Shaping a nanobody against a bacterial cytotoxin

An aspartate stands out in this site, a charged residue on a strand among phenylalanines and valines. The target is a cytotoxin from Thermodesulfobacteriota, possibly just one domain of it, and the binder is a nanobody.

Target: MDSKRTKAFKSLFNNLPDNIKESARKQYKVFLENQSHPSLRRKQVGSTRNNRFKVYEVTICMGYRATYFRDEDVYVWFWIGTHDSFDKRY

Starting nanobody: QVQLQESGGGLVQPGGSLRLSCAASGSIDGIIAVGWYRQAPGKQRELVAAISYLGYTNYADSVKGRFTISRDNAKNTVYLQMNSLKPEDTAVYYCTADDVLEFVQYWGQGTQVTVSS

Predicted complex (target, then binder):
């Protein structure tokens, strides 16, 4: 499984509180082992026009989410933050 | 908001070449794919070429081997090199960008390409 992080994701991650960074690392390990693990609460939250790129979210912990899309076989993580920030974008 | 500005269109003889440019500006953090559509008079828009976030390319069958899409991330610019042009390539060419943060597709104003003797 190949994953990449966008510049925007890296910046958002670096600004997280340390305990949230640790929760994100834990959830990423869960994601690598089982993308359907219930704790991820993975769901599609949108798509680009014509459904070319589907966008998914996973739960990091209470109040925090991360999102990715697939570019071919690569998972591209592009956003992480609070659920309130996420809802305003979508 | 994202603004797309096309340039490089014009009149060219069959067998000739043109290079289209598409410069992107504004809030581009959500852009994950950029591409070119074209529309000939009386016809529907069709996808010509696209380049993804990681650089994977996709082409319409009618242009494979003749057109090449590329990008310069430092300039936020995508190019379409069009070689071996045919009269059937005559159309308005539109740059497009797919935004995953806003779930929209942005379009430029278009640039005319005319292939005629």
């Amino acid at each position: 499984m190949d994953s990449k992080r966008t510049k925007a994701f890296k910046s958002l991650f670096n600004n997280l509180p340390d305990n949230i960074k640790e929760s994100a690392r834990k959830q990423y390990k869960v994601f690598l082992e089982n993308q359907s693990h219930p704790s991820l609460r993975r769901k599609q939250v949108g798509s680009t026009r014509n459904n070319r790129f589907k966008v998914y979210e996973v739960t990091i912990c209470m109040g925090y989410r991360a999102t990715y899309f697939r570019d071919e076989d690569v998972y591209v993580w592009f956003w992480i933050g609070t659920h309130d920030s996420f809802d305003k974008r979508y | 908001q994202v603004q797309l500005q096309e340039s490089g269109g014009g009149l060219v003889q069959p067998g000739g070449s043109l290079r289209l440019s598409c410069a992107a500006s504004g809030s581009i953090d959500g852009i994950i794919a950029v591409g070119w559509y074209r529309q000939a008079p009386g016809k529907q828009r069709e996808l010509v070429a696209a380049i993804s976030y990681l650089g994977y390319t996709n082409y319409a069958d009618s242009v494979k081997g003749r057109f090449t899409i590329s990008r310069d991330n430092a300039k936020n610019t995508v190019y379409l090199q069009m070689n071996s042009l045919k009269p059937e390539d005559t159309a308005v060419y539109y740059c497009t960008a797919d935004d995953v943060l806003e779930f929209v597709q942005y379009w430029g104003q278009g640039t005319q390409v005319t292939v005629s003797s």

All structures and outcomes here are a model's predictions, unverified by experiment. Residues are numbered sequentially along each chain, not by an antibody scheme. Each step changes the parent, meaning the best design so far, and is compared with it.

We begin with Ser52Thr in CDR2, where the serine hydrogen-bonds to the target's Asp71. The change is predicted to compromise affinity, and the parent stands. Threonine keeps the bond and rests against the target's Phe53 and Asp71, so the contacts do not explain the loss.

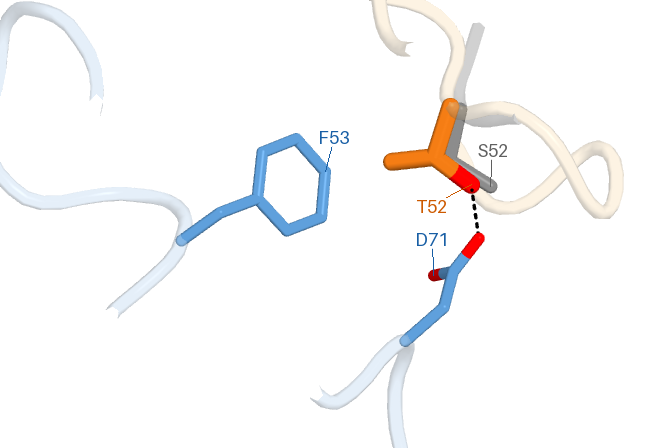
Ser52Thr beside the target's Phe53 and Asp71, with the old side chain gray, the new one orange and target residues blue. Dashes in these pictures mark polar contacts in a single prediction; the text goes by what most predictions agree on, which may be fewer bonds.

Ile32Leu changes a CDR1 residue lying against the target's Phe53 and Phe69. Predicted affinity falls, so isoleucine stays. Leucine trades Phe53 for the target's Phe78, suggesting that the position of the branch matters even at equal size.

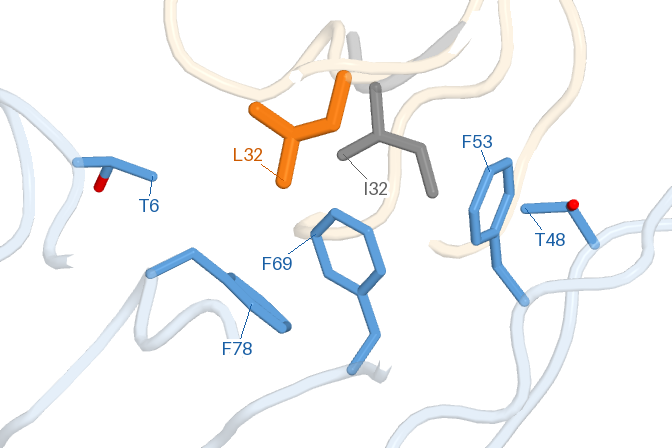
Ile32Leu with the target's Phe53, Phe69 and Phe78.

Tyr56Asn replaces a CDR2 ring resting on the target's Asp71 and Glu72. The variant is no different from the parent in modelled binding and is not kept. Asparagine hydrogen-bonds to Asp71 while the binder's Tyr53 loses its backbone bond there, perhaps an even exchange.

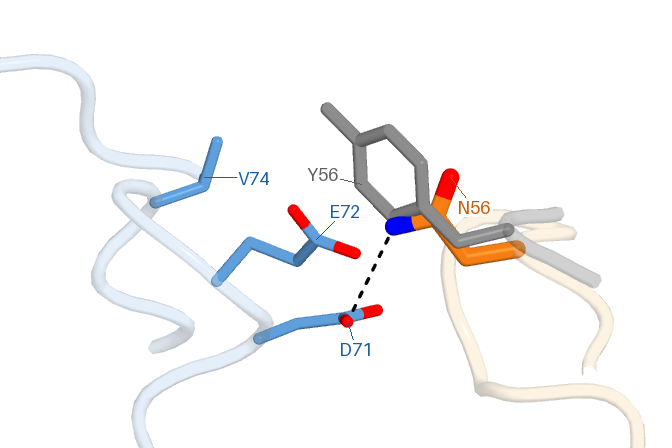
Tyr56Asn near the target's Asp71 and Glu72.

Val100Tyr alters CDR3, where valine contacts the target's Val55 and Phe78 and bonds through the backbone to its Tyr90. In this model, the binder appears worse at binding, and the change is dropped. Tyrosine adds the target's Thr48, Phe53 and Phe69, including a hydrogen bond to the Phe53 backbone, but loses the Tyr90 bond. The ring may be too bulky despite touching more.

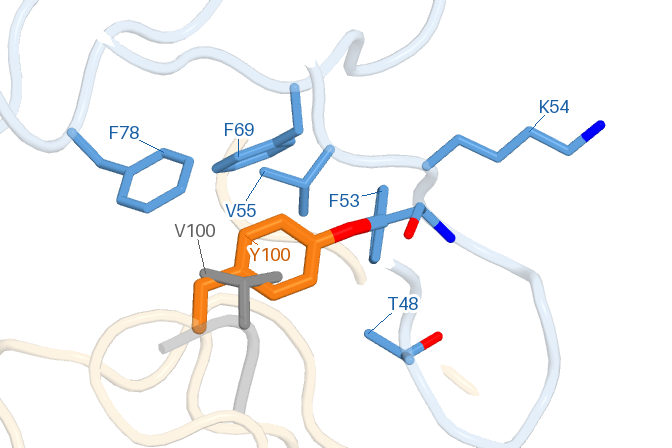
Val100Tyr among the target's Thr48, Phe53, Val55, Phe69 and Phe78.

Val100Asn puts an amide in place of the same valine, against the target's Val55 and Phe78. Predicted binding is far worse than the parent's, and valine remains. The model cannot place this variant reliably; burying a polar group among nonpolar ones is probably costly.

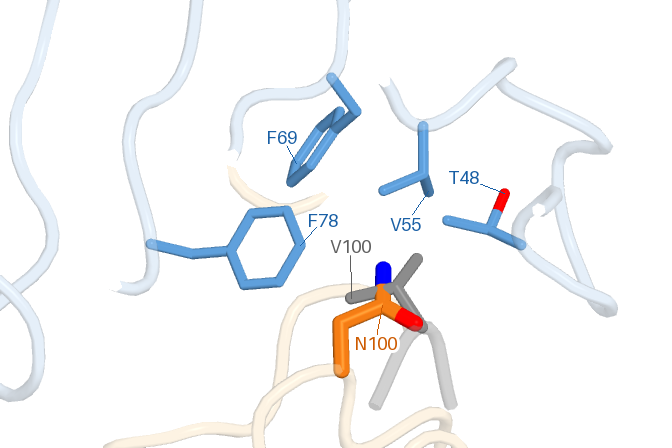
Val100Asn with the target's Val55, Phe69 and Phe78.

Val100Ile adds one carbon to that valine beside the target's Val55 and Phe78. The change boosts predicted affinity and gives a new parent. Isoleucine holds both contacts, though not the Tyr90 bond, and the binder's Asp98 leaves the target's Thr48 to hydrogen-bond with Asn50. A little more hydrocarbon likely fills the space better.

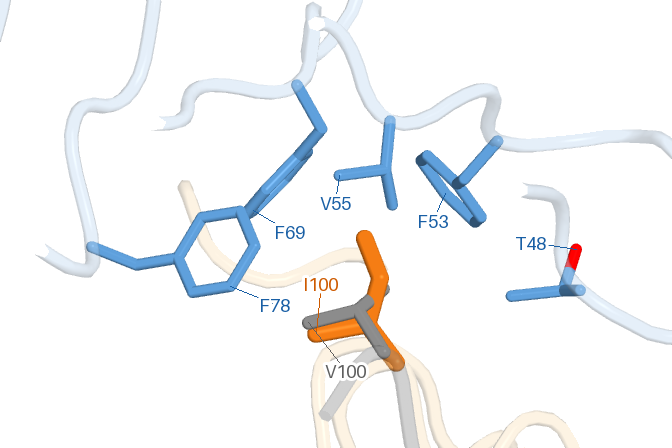
Val100Ile with the target's Val55, Phe69 and Phe78.

Phe103Leu shrinks a CDR3 residue touching the target's Gly46, Ser47, Val55 and Tyr90. Computed affinity rises, and leucine is carried forward. It retains only Ser47 and Tyr90, but the binder's Ile100 regains the backbone bond to Tyr90, and its Gln105 reaches the target's Arg49. The smaller side chain may let the loop settle.

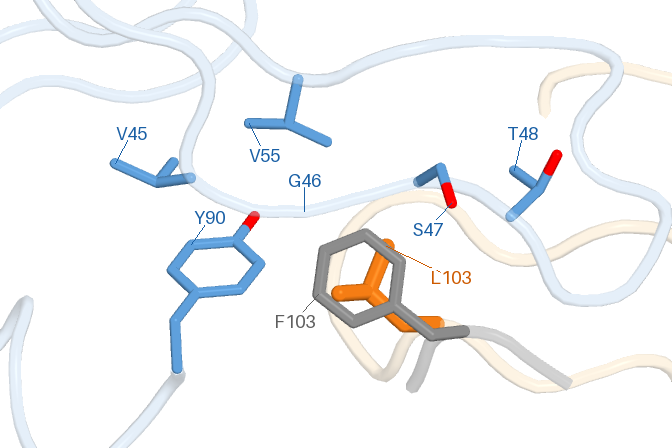
Phe103Leu near the target's Gly46, Ser47, Val55 and Tyr90.

Ala33Glu lengthens a CDR1 residue that touches only the target's Phe53. The variant is a stronger predicted binder and becomes the parent. Glutamate keeps Phe53, hydrogen-bonds to the target's Asn50 and forms a salt bridge with its Arg52, although the binder's Leu101 and Leu103 give up some contact. Reaching further along this target loop plausibly accounts for the gain.

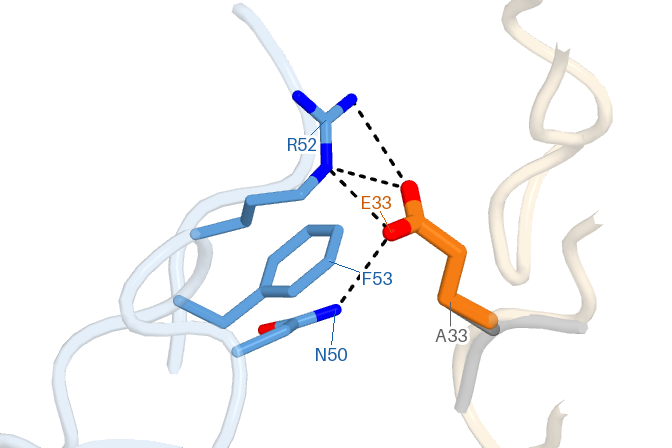
Ala33Glu with the target's Asn50, Arg52 and Phe53.

Tyr53Thr removes a CDR2 ring that covers the target's Thr6, Phe69 and Val76, at a position whose backbone bonds to Asp71. The model leaves the binder worse at binding, so tyrosine stays. Threonine only grazes Asp71, and the binder's Leu54 loses its own Asp71 bond and its Val76 contact. The ring seems to brace its neighbor too.

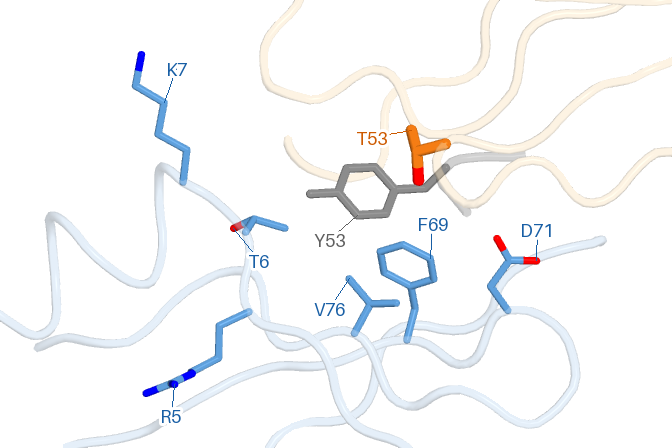
Tyr53Thr near the target's Thr6, Phe69, Asp71 and Val76.

Ile32Val trims the isoleucine that now meets the target's Thr48, Phe53 and Phe69. Predicted binding is on par with the parent's, and the change is not adopted. Valine loses Thr48 but holds both rings. Unlike leucine, it branches at the beta carbon as isoleucine does, which may be what this position needs.

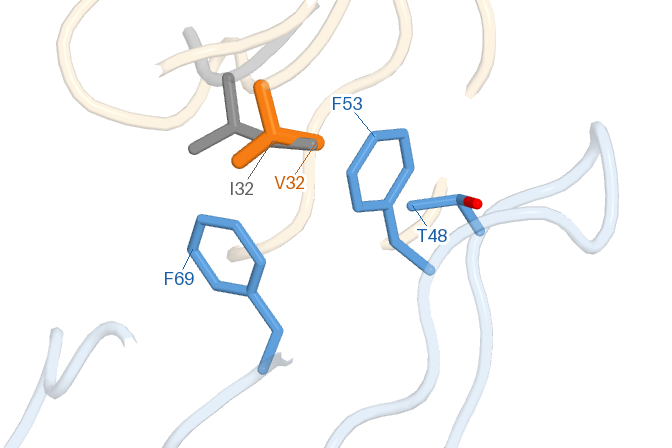
Ile32Val with the target's Thr48, Phe53 and Phe69.

Asp98Tyr replaces a CDR3 aspartate that touches the target's Thr48 and hydrogen-bonds to the side chain and backbone of its Asn50. The change compromises modelled affinity and is discarded. Tyrosine lies on the target's Thr48 and Arg49 without those bonds. New contacts appear elsewhere, but the binder's Ile100 loses Val55 and its Leu101 loses Phe78, so the bulk may push CDR3 out of place.

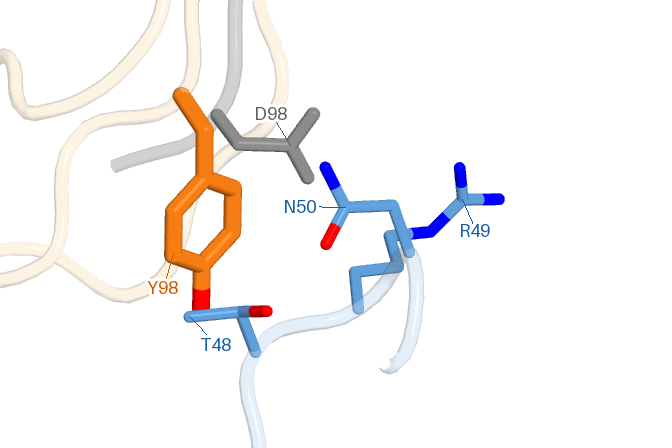
Asp98Tyr beside the target's Thr48, Arg49 and Asn50.

Ile100Tyr changes the isoleucine now seated on the target's Val55, Phe69 and Phe78, with its backbone bonded to Tyr90. Predicted affinity falls sharply, and the parent stands. Tyrosine keeps the bond and both phenylalanines but loses Val55, while the binder's Leu54 and Asn58 part from the target's Lys4 and Arg52. Again the ring looks too large.

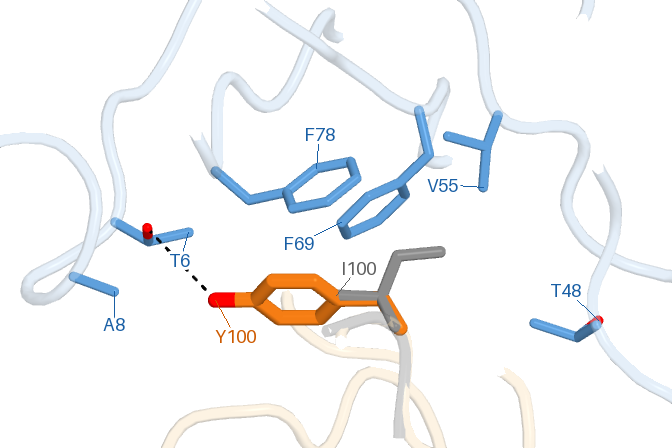
Ile100Tyr among the target's Val55, Phe69 and Phe78.

Leu54Asp puts a charge in CDR2, where leucine contacts the target's Lys4, Asp71, Val74 and Val76 and bonds through the backbone to Asp71. The variant is a much weaker predicted binder and is set aside. No dependable binding arrangement emerges. A carboxylate would likely be repelled by Asp71 and poorly accommodated by the valines.

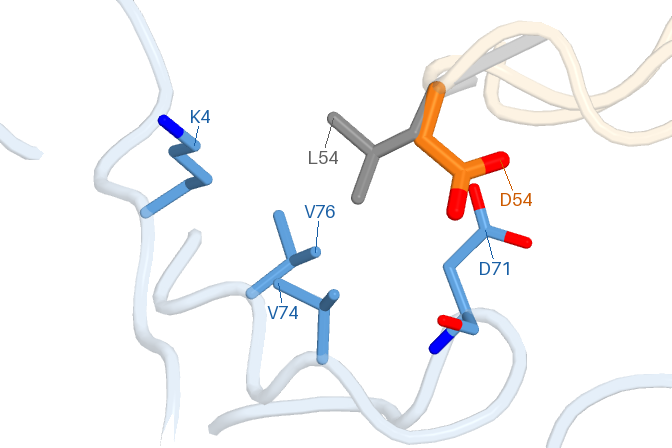
Leu54Asp, laid onto the parent's pose, with the target's Lys4, Asp71, Val74 and Val76.

Gly30Tyr adds a side chain at a CDR1 position with no consistent target contact. In this model the binder appears better at binding, and the variant becomes the parent. The ring lies on the target's Ala8 and Phe78, and the binder's Leu101 picks up the target's Trp79 and Arg89. Covering more nonpolar surface probably outweighs a few contacts lost elsewhere.

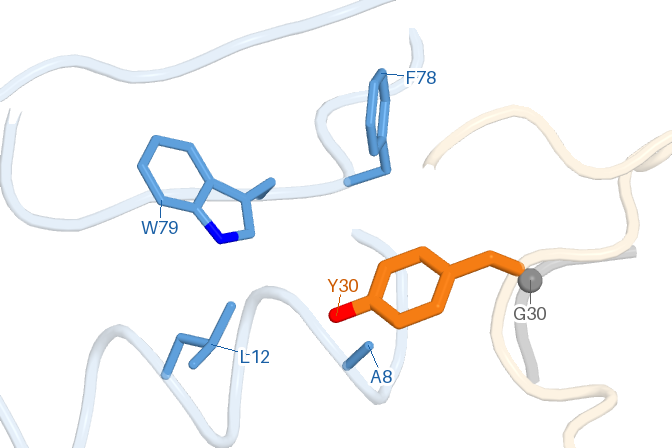
Gly30Tyr near the target's Ala8, Leu12, Phe78 and Trp79.

Ile100Thr brings a hydroxyl to the position touching the target's Val55, Phe69 and Phe78 and bonded to its Tyr90. Computed binding is worse than the parent's, so isoleucine remains. Threonine keeps all these contacts, though the binder's Leu101 loses Trp79. As with asparagine, polarity seems unwelcome here.

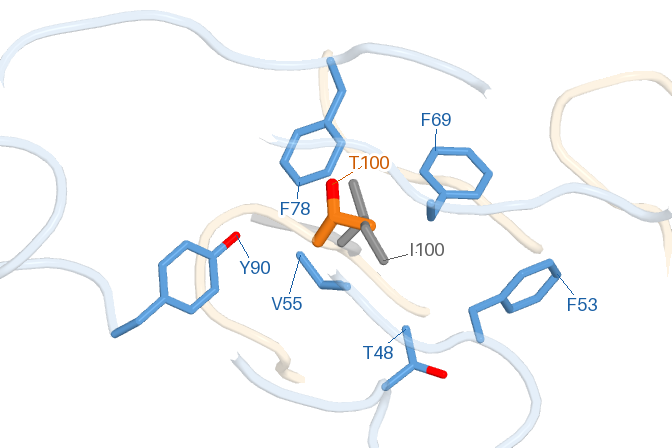
Ile100Thr with the target's Val55, Phe69, Phe78 and Tyr90.

Asp98Val removes the carboxylate that hydrogen-bonds to the target's Asn50. The change spares predicted affinity and is not taken forward. Valine rests on the target's Thr48 instead, and the binder's Gln105 leaves Arg49. The bond appears replaceable, so tyrosine's earlier cost more likely came from size.

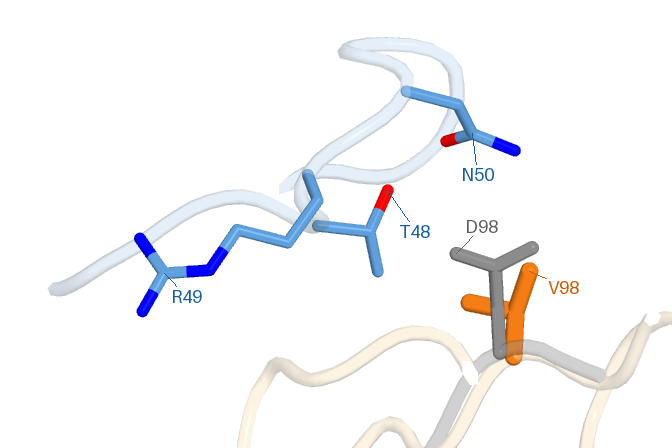
Asp98Val beside the target's Thr48, Arg49 and Asn50.

Glu33Phe replaces the glutamate that bonds to the target's Asn50, pairs with Arg52 and touches Phe53. Modelled affinity stays where it was, and glutamate is retained. Phenylalanine lies against Arg52 and Phe53, while the binder's Gln105 hydrogen-bonds to the target's Arg49. Reaching Arg52 may therefore matter more than carrying a charge.

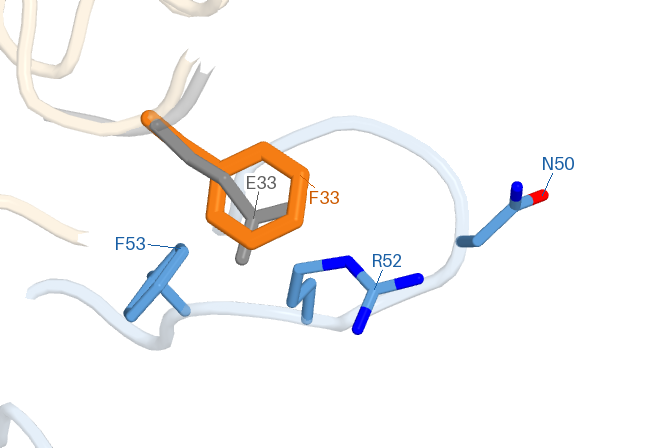
Glu33Phe with the target's Asn50, Arg52 and Phe53.

The best design overall is Gly30Tyr/Ala33Glu/Val100Ile/Phe103Leu. It is predicted to bind far better than the starting nanobody, and the model is confident of its interface.

Final nanobody: QVQLQESGGGLVQPGGSLRLSCAASGSIDYIIEVGWYRQAPGKQRELVAAISYLGYTNYADSVKGRFTISRDNAKNTVYLQMNSLKPEDTAVYYCTADDILELVQYWGQGTQVTVSS

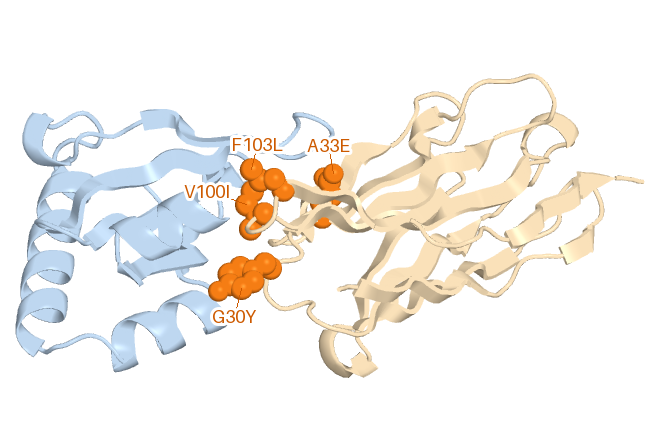
The final complex, with the target pale blue, the binder pale orange and the side chains that differ from the start as orange spheres.

For this target, the predictions favor well-fitted nonpolar side chains over its Phe53, Val55, Phe69 and Phe78. On the binder, that means isoleucine at 100, isoleucine or valine at 32, and tyrosine at 30, extending to the target's Ala8. Leucine is preferred to phenylalanine at binder position 103, beside the target's Tyr90.

Around the target's Asp71, they favor keeping the binder's Ser52, Tyr53 and Leu54, which combine hydrogen bonds with cover for the nearby valines; position 56 also accepts asparagine. Binder position 33 does well with glutamate or phenylalanine reaching the target's Arg52, and 98 with a compact aspartate or valine. The model argues against polar or aromatic side chains at 100, a bulky ring at 98, leucine at 32, threonine at 52 or 53, and a negative charge at 54.